Sequence changes in a minibinder against a bacterial putative pre-16S rRNA nuclease

The starting design was a helical minibinder of 69 residues that lay with its second and third helices against a bacterial putative pre-16S rRNA nuclease. All structures and binding outcomes described here were predicted by computation, and none was measured.

Target sequence, possibly a single domain of the protein: MQNTPKRILAIDYGLARIGLAKSDAMGILAQTYGVIRRRSDNQAIEDILQVVQAEQVTEIVVGLPKNMDGSLGERALQCQQFADVLRAKSQLPVEMYDERLTTVSAERVLIEADMSRKKRRKVVDAVAATVLLQSYLDAAAHK

Starting binder sequence: SRRELRRFMRALLRFFRENGVDTSEYEGLSPEQLYIQLLVFQVENPGETPESEAYEFYRMYKRALRKLR

In silico complex, binder last:
């Protein structure tokens, strides 16, 4: 058994906004981090690289929004392309994580709470990234 | 057990009230829904959930989920 300090950054890629979450140093608890506005992939990647440096990130996880039947749609392909560039520029491991494996839909919960669409956009991406990361951490702990 | 669910609900509602959140809207939420509200709070109020409490809420949440499935 190795003591492996893991500072994992999770990314919920979107065309307008990108949600970010980070793990604790033990890789047990997913913590909210924030949302960055995406004007281009290049700008978003530069912003993420600054986060990687500031938070001493050692691994990156990117959500993979597969279709319900498991096939890859346009959004999933865009996420893979983004992750490939991020992997090359960060020089860190970047893993794709199937979003269907999460057990809680942050957006559905917020809609049920009658939160306005505009207000949901401000928080949902960061919350979704945190839910994604927690699912990833929990799955890794069961190995 | 319903005891673990009540512990989680009480602890989290108390935390919200101590931080000025109106918890009347949280009545009847599932443990999953209430945990999501904690994450929303953390996005809106960075640094206002001490790490030790965040760990404890997560562990209580996990226990509550196991007894509900």
């Amino acid at each position: 058994m190795q003591n492996t300090p893991k500072r994992i950054l999770a990314i919920d890629y979107g065309l307008a906004r990108i949600g970010l979450a980070k793990s604790d140093a033990m890789g047990i608890l997913a913590q909210t981090y924030g949302v960055i506005r995406r004007r281009s992939d290049n700008q978003a990647i530069e912003d993420i690289l600054q986060v990687v440096q500031a938070e001493q990130v050692t691994e990156i996880v990117v959500g993979l929004p597969k279709n319900m039947d498991g096939s890859l749609g346009e959004r999933a392909l865009q996420c893979q392309q983004f992750a490939d560039v991020l992997r090359a520029k960060s020089q860190l491991p970047v893993e794709m994580y199937d979003e269907r494996l999460t057990t809680v839909s942050a957006e559905r919960v917020l809609i049920e709470a009658d939160m306005s669409r505009k207000k949901r956009r401000k928080v949902v991406d960061a919350v979704a990234a945190t839910v994604l990361l927690q699912s990833y951490l929990d799955a890794a702990a069961h190995k | 057990s319903r005891r673990e669910l009540r512990r989680f609900m009480r602890a989290l509602l108390r935390f919200f009230r101590e931080n000025g959140v109106d918890t009347s809207e949280y009545e009847g939420l599932s443990p999953e829904q209430l945990y999501i509200q904690l994450l929303v709070f953390q996005v809106e109020n960075p640094g206002e959930t001490p790490e030790s409490e965040a760990y404890e809420f997560y562990r209580m949440y996990k226990r509550a989920l196991r007894k509900l499935r």

Binder helix 2 covered a largely nonpolar surface. Its I36 lay against target V104, V109 and V127, its L39 against target T32, V127 and T130, and its V43 against target T32, V123 and A126, while its Q33 hydrogen-bonded to target E112. On helix 3, Y55 and Y58 both touched target L29, and K62 formed a salt bridge with target D138. Each new design was made from, and compared with, the best binder so far, called the working design.

Y55H with Y61V, both in helix 3, was computed to be strongly unfavorable. No reliable binding mode emerged. Binder Y55 had hydrogen-bonded to target D24 and covered target I28 and L29, whereas Y61 had only grazed target V104. The shorter histidine may have been unable to fill both roles of Y55, although the changes were not tested separately.

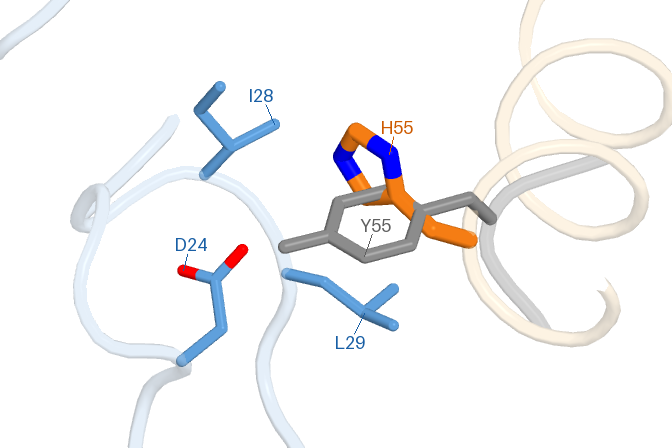
Y55H, overlaid on the earlier pose, with the old side chain in gray, the new in orange, and target D24, I28 and L29 in blue. Each close-up shows one of several predicted models, with close polar atoms joined by dashes; the text counts only contacts that most of the models share.

With V43A and Y58A, predicted affinity fell sharply, and the binder could not be placed with confidence. The changes trimmed the helix 2 side chain facing target T32, V123 and A126 and removed the helix 3 ring beside target L29 and Q134, possibly leaving too little packing.

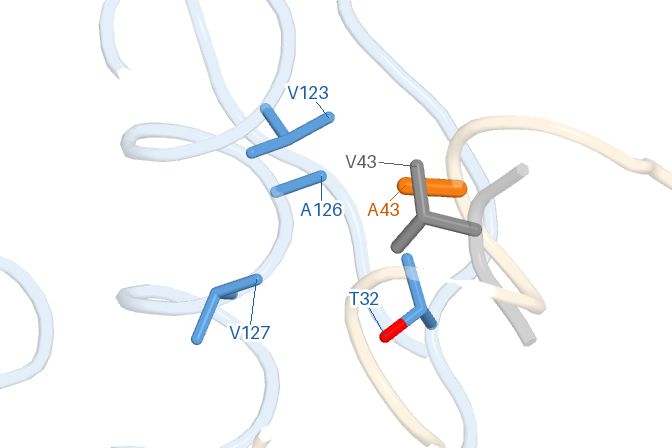
V43A beside target T32, V123, A126 and V127.

The pairing of E25K and Y58L was predicted to be beneficial. Binder L58 gave up the tyrosine's hydrogen bonds to target Q134 and D138, but still packed against target L29 and Q134 and also reached I28. Binder A54 came into contact with target L29 as well. Loop position 25 had no consistent contact before or after, so a closer nonpolar fit along helix 3 was a plausible but unproven explanation. Both changes entered the working design.

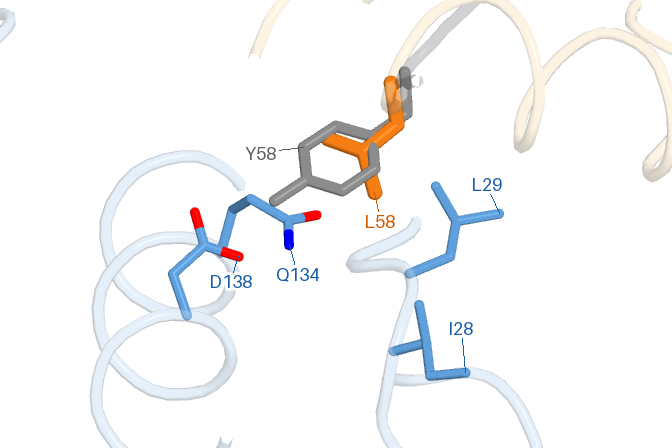
Y58L with target I28, L29, Q134 and D138.

F8Y together with V43A was predicted to be highly deleterious, leaving no dependable model of the complex. Binder F8, in helix 1, had made no stable contact with the target, while V43 had rested on target T32 and V123. The added hydroxyl might have disturbed the binder's fold, or alanine might have supplied too little packing in this background.

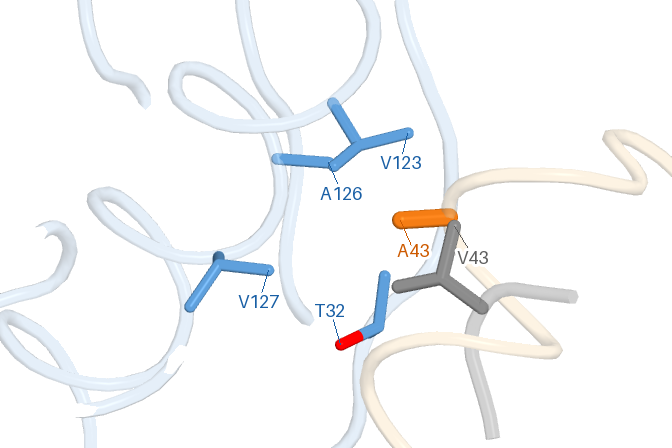
V43A facing target T32, V123, A126 and V127.

Combining Q33E, L39I, V43T and L58M made predicted affinity fall steeply. The binder's placement became uncertain. Q33E put a negative charge where the binder had hydrogen-bonded to acidic target E112, and V43T introduced a hydroxyl near target V123. The other changes reshaped two interface leucines, so several seemingly mild changes may have added up.

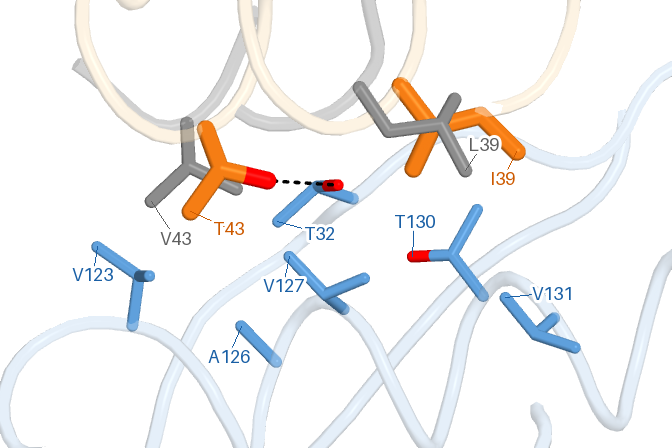
L39I and V43T with target T32, V123, A126, V127, T130 and V131.

A design carrying Y35F, A54P, Y55R and L58Y was computed to be very unfavorable and had no well-defined pose. Binder A54, Y55 and L58 had all lain against target L29, which Y35 had touched lightly. Proline lacks the backbone NH used in helical hydrogen bonds and may have distorted this part of helix 3.

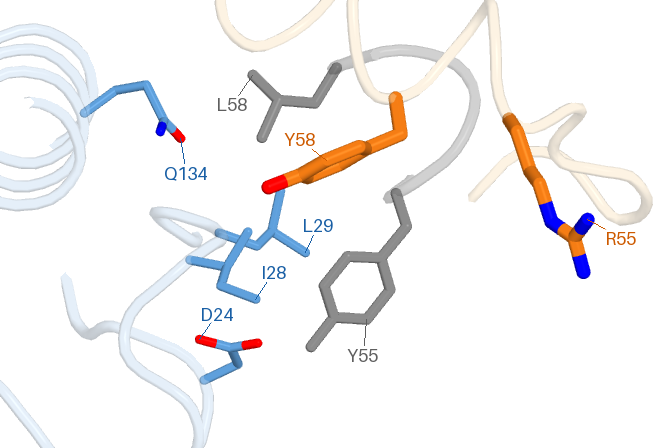
L58Y and Y55R, overlaid on the earlier pose, with target D24, I28, L29 and Q134.

Q33L, L39H, E44G and L58V were jointly predicted to be severely deleterious. No trustworthy complex was obtained. The changes removed the groups that had bonded to target E112 and K119, assigned a polar ring to the site facing target V127 and T130, and shortened the side chain beside target L29. Any of these could have contributed.

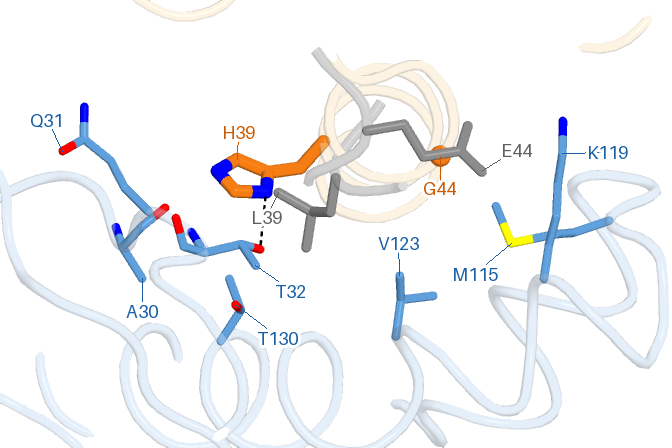
L39H and E44G near target T32, M115, K119, V123 and T130.

After A54V and L58S, predicted affinity fell by a large margin, and the binding mode was unresolved. Both positions had touched target L29. Serine offers little nonpolar surface to a leucine, and valine is bulkier and less suited to a helix than alanine, so both packing and helix stability may have suffered.

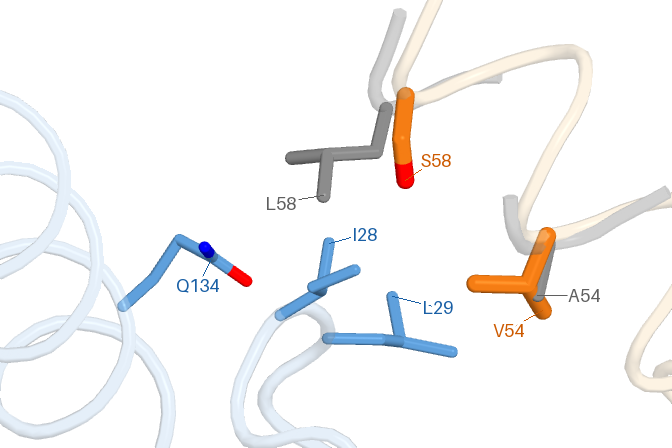
L58S and A54V, overlaid on the earlier pose, with target I28, L29 and Q134.

The set E32D, V43A, T49V and K67A was computed to be favorable. Binder A43 still touched target T32 and V123 and gained a backbone hydrogen bond to T32. Its neighbor Q42 now lay against target Q31 and hydrogen-bonded to the backbone and side chain of target T32, a residue that binder L39 no longer touched. Binder D32 stayed on target V104, V49 brushed target Q31, and A67 had no lasting contact.

A smaller residue at 43 may have let helix 2 approach the target strand. However, V43A had also appeared in two strongly unfavorable designs, so the gain could not be assigned to it alone. All four changes were carried forward.

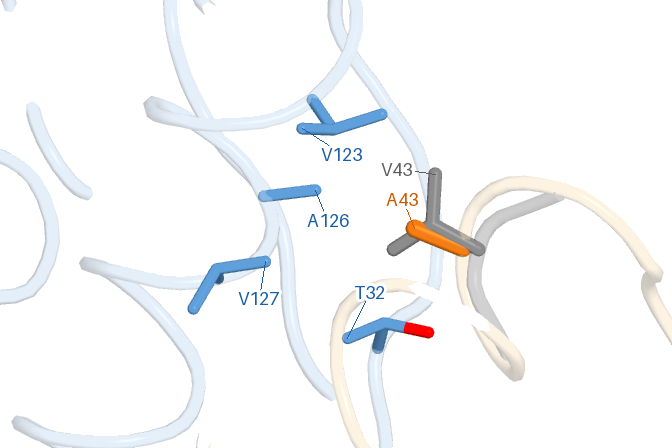
V43A next to target T32, V123, A126 and V127.

Y35W with V40K was predicted to be roughly neutral. In helix 2, W35 packed against target V131 and Q134, where tyrosine had only skimmed target L29 and Q134. Binder K40 kept the valine's contacts with target L110, M115 and V123, presumably through its hydrocarbon stem. The extra packing brought no clear net gain, and neither change was kept.

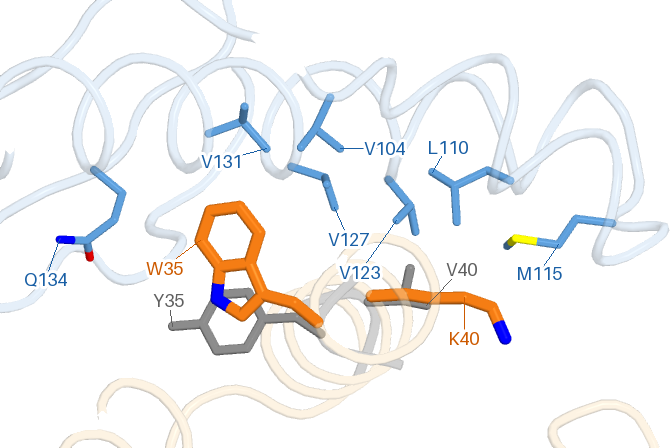
V40K and Y35W with target L110, M115, V123, V131 and Q134.

With Q33M, L39V, E44R and K62E, predicted affinity fell greatly, and no pose could be assigned reliably. Binder E44 and K62 had formed salt bridges with target K119 and D138, respectively, so reversing their charges probably turned attraction into repulsion. The design also lacked the amide that had bonded to target E112 and had a shorter side chain to offer target V127.

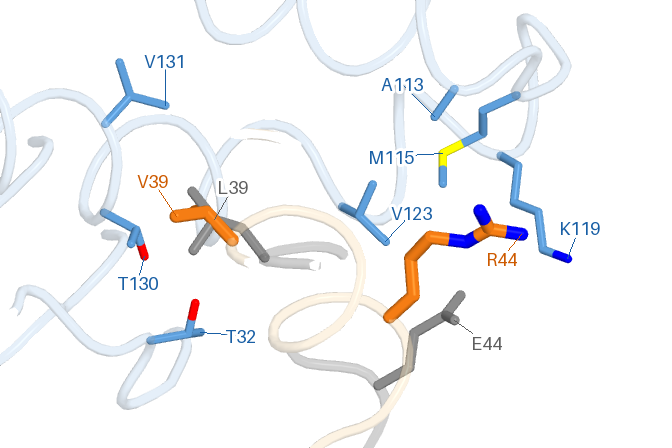
L39V and E44R near target T32, M115, K119, V123 and T130.

The combination of I36V, Q37Y, L39T and Q42N, all in helix 2, was computed to be strongly unfavorable. Binder V36 retained target V109 and L110 but lost V104 and V127. N42 no longer hydrogen-bonded to target T32, and the backbone bond from binder A43 also disappeared. Although T39 kept its neighbors and Y37 met target A113, the shorter side chains at 36 and 42 apparently lacked the necessary reach.

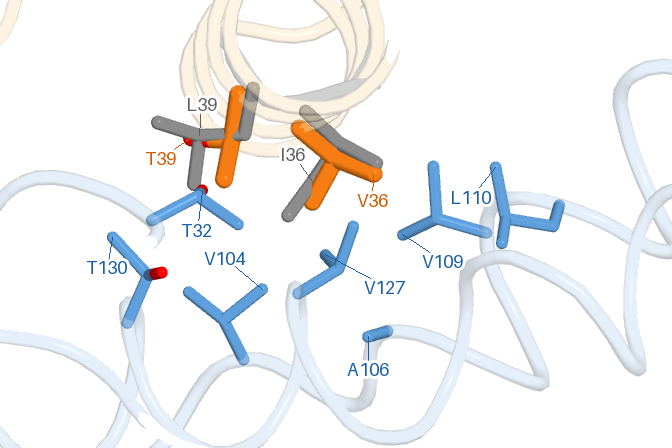
I36V and L39T with target V104, V109, L110, V127 and T130.

I36V, V40W, A43G and Y55L together were predicted to be deleterious. Binder W40 spread over a wider surface, adding target K119, R120, V124 and V127. Meanwhile, V36 held only target V109, G43 lost its packing, L55 could not hydrogen-bond to target D24, and binder Q42 let go of the target strand. The large ring seemingly did not offset these losses.

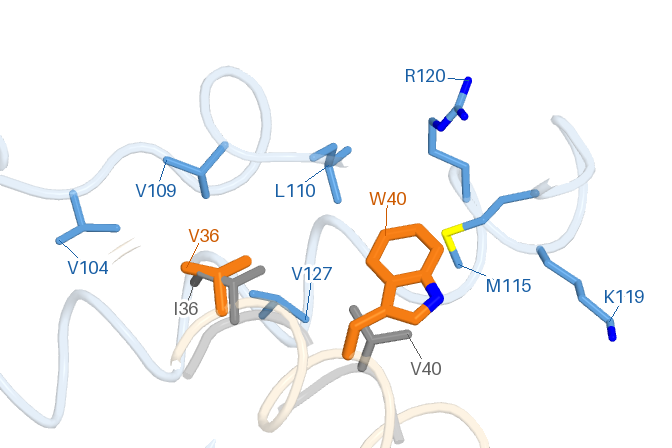
V40W and I36V among target V104, V109, L110, M115, K119, R120 and V127.

D32A, A43I, E44F and K62R produced a large fall in predicted affinity. Binder I43 added target A126, F44 traded its salt bridge for packing on target M115 and K119, and R62 still paired with target D138. Earlier in helix 2, A32 scarcely reached target V104, Q33 lost target V109 and E112, and I36 lost target L110. New polar contacts, including one from binder K25 to target E112, suggested that the added bulk had shifted the binder.

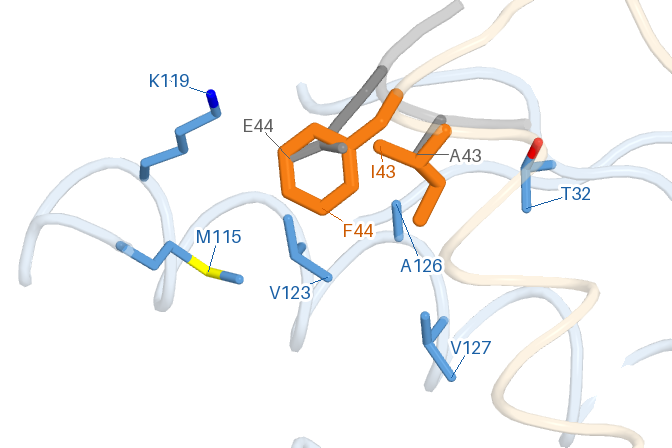
A43I and E44F with target T32, M115, K119, V123, A126 and V127.

Q33E paired with L58A was computed to be highly unfavorable, and the binder had no convincing placement. Glutamate at 33 probably repelled target E112, while alanine at 58 removed most of the side chain that had met target L29 and Q134. Their separate costs could not be distinguished.

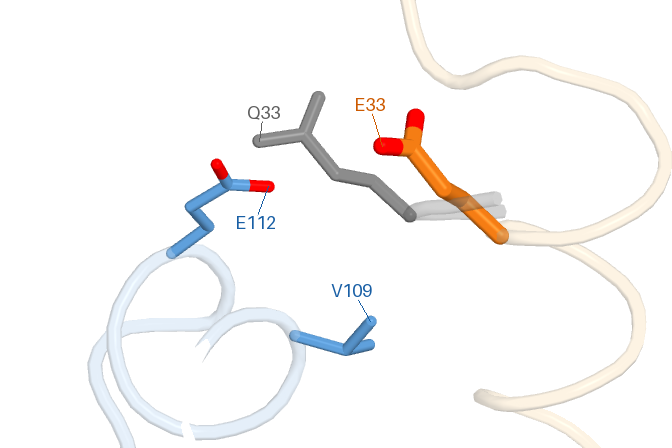
Q33E beside target V109 and E112.

The helix 3 changes E51Q and L58M were predicted to be strongly deleterious. Position 51 remained in faint contact with target D24, L29 and Q31. Binder M58 kept target L29 but lost Q134, and binder Q42 lost its hold on target Q31 and T32. Branched leucine may have fitted better than flexible methionine, though the local contacts did not fully explain so large an effect.

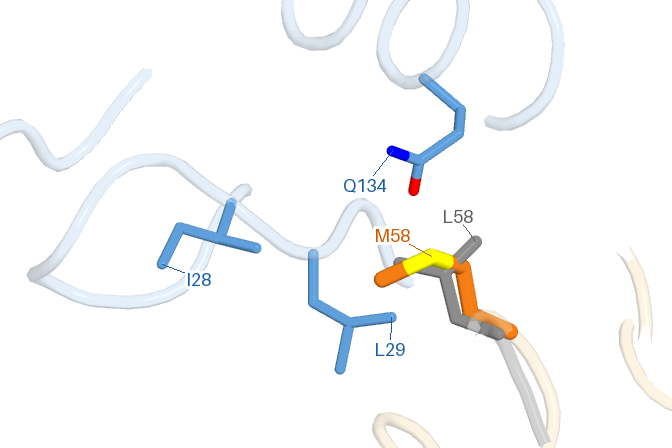
L58M with target I28, L29 and Q134.

With E44L and V49I, predicted affinity fell. Binder L44 lay against target M115, K119 and V123 but could not form a salt bridge, and loop residue I49 made no persistent contact. Binder K25, L29 and Q37 gathered on target I111, while Q33 lost target V109 and E112 and I36 lost target L110. The same losses had accompanied E44F, suggesting that the salt bridge helped to position helix 2.

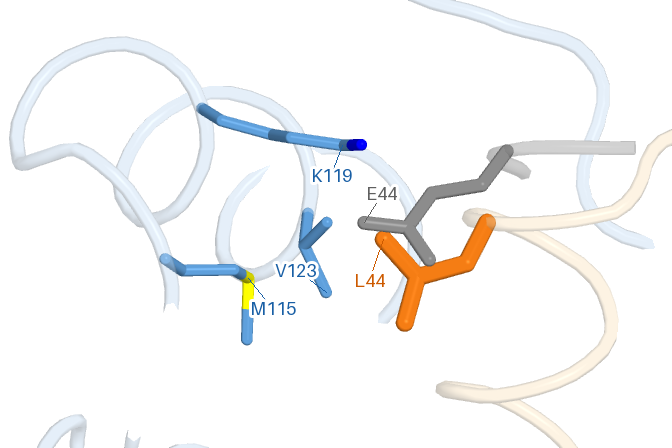
E44L beside target M115, K119 and V123.

A design with Y35F, S52P, Y55R and L58Y was computed to be very unfavorable. Binder R55 formed a salt bridge with target D24, and Y58 regained hydrogen bonds to target Q134 and D138, while F35 and P52 made no consistent contact. However, binder V40 lost target L110 and V123, and Q42 lost its packing on target Q31. Polar gains on helix 3 may have come at the expense of seating helix 2.

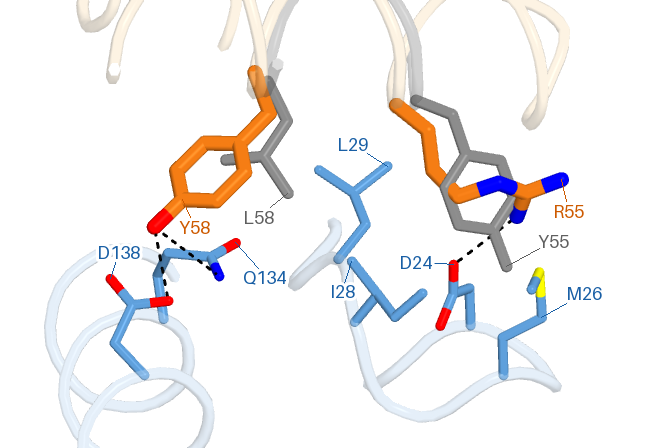
Y55R and L58Y with target D24, M26, I28, L29, Q134 and D138.

E4R, Q37E, A54P and K62R were predicted to be severely deleterious as a group, and the bound arrangement was uncertain. Binder E4 had no regular target partner, and Q37 had only brushed target L110, A113 and M115. Arginine at 62 had preserved the bridge to target D138 in another design. Proline at 54, a helical position facing target L29, was therefore a plausible cause, though it was never tested alone.

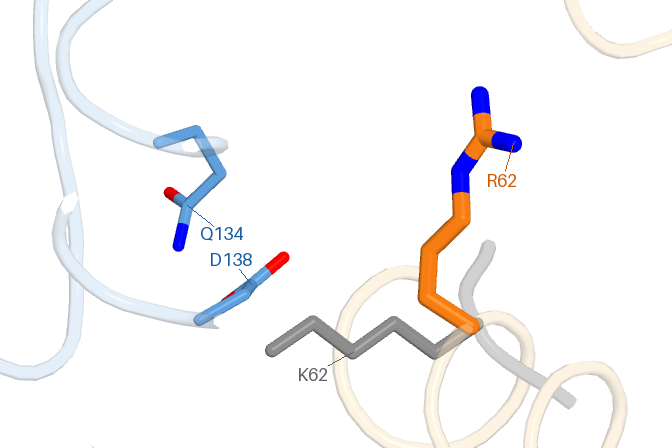
K62R, overlaid on the earlier pose, with target Q134 and D138.

The best design overall carried E25K, E32D, V43A, T49V, Y58L and K67A. Its predicted affinity was higher than that of the starting design, and its interface was modeled with confidence.

Final binder sequence: SRRELRRFMRALLRFFRENGVDTSKYEGLSPDQLYIQLLVFQAENPGEVPESEAYEFLRMYKRALRALR

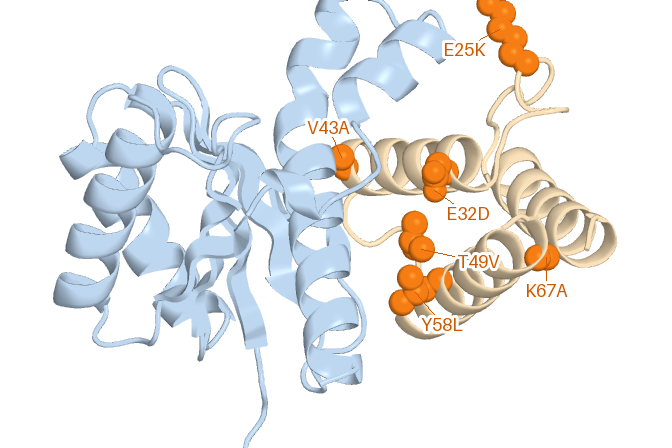
The final complex, with the target in pale blue, the binder in pale orange and side chains that differ from the start as orange spheres.

For this target, the predictions favored an aliphatic core on binder helix 2, with I36, L39 and V40 covering target V104, V109, L110, M115, V123, V127 and T130. Around it they favored matched polar groups: a neutral amide at binder 33 for target E112, the reach of glutamine at 42 for target Q31 and T32, and an acid at 44 for target K119. Alanine suited position 43 in the company of E32D, V43A's other partners T49V and K67A, and the Q42 hydrogen bonds that appeared with them. On helix 3, the preference was for a small A54 and a branched, nonpolar L58 against target L29, a tyrosine at 55 that both packed and hydrogen-bonded to target D24, and a positive charge at 62 for target D138.

The predictions disfavored designs with an acid at binder 33, shorter side chains at 36 or 42, replacements for L39, Y55 or L58, loss of the charge pairs at 44 and 62, or proline in helix 3. Because every change was made alongside others, these preferences were inferences from combinations. Across them, added bulk or new bonds at one site did not improve predicted affinity when the established contacts of helix 2 were lost.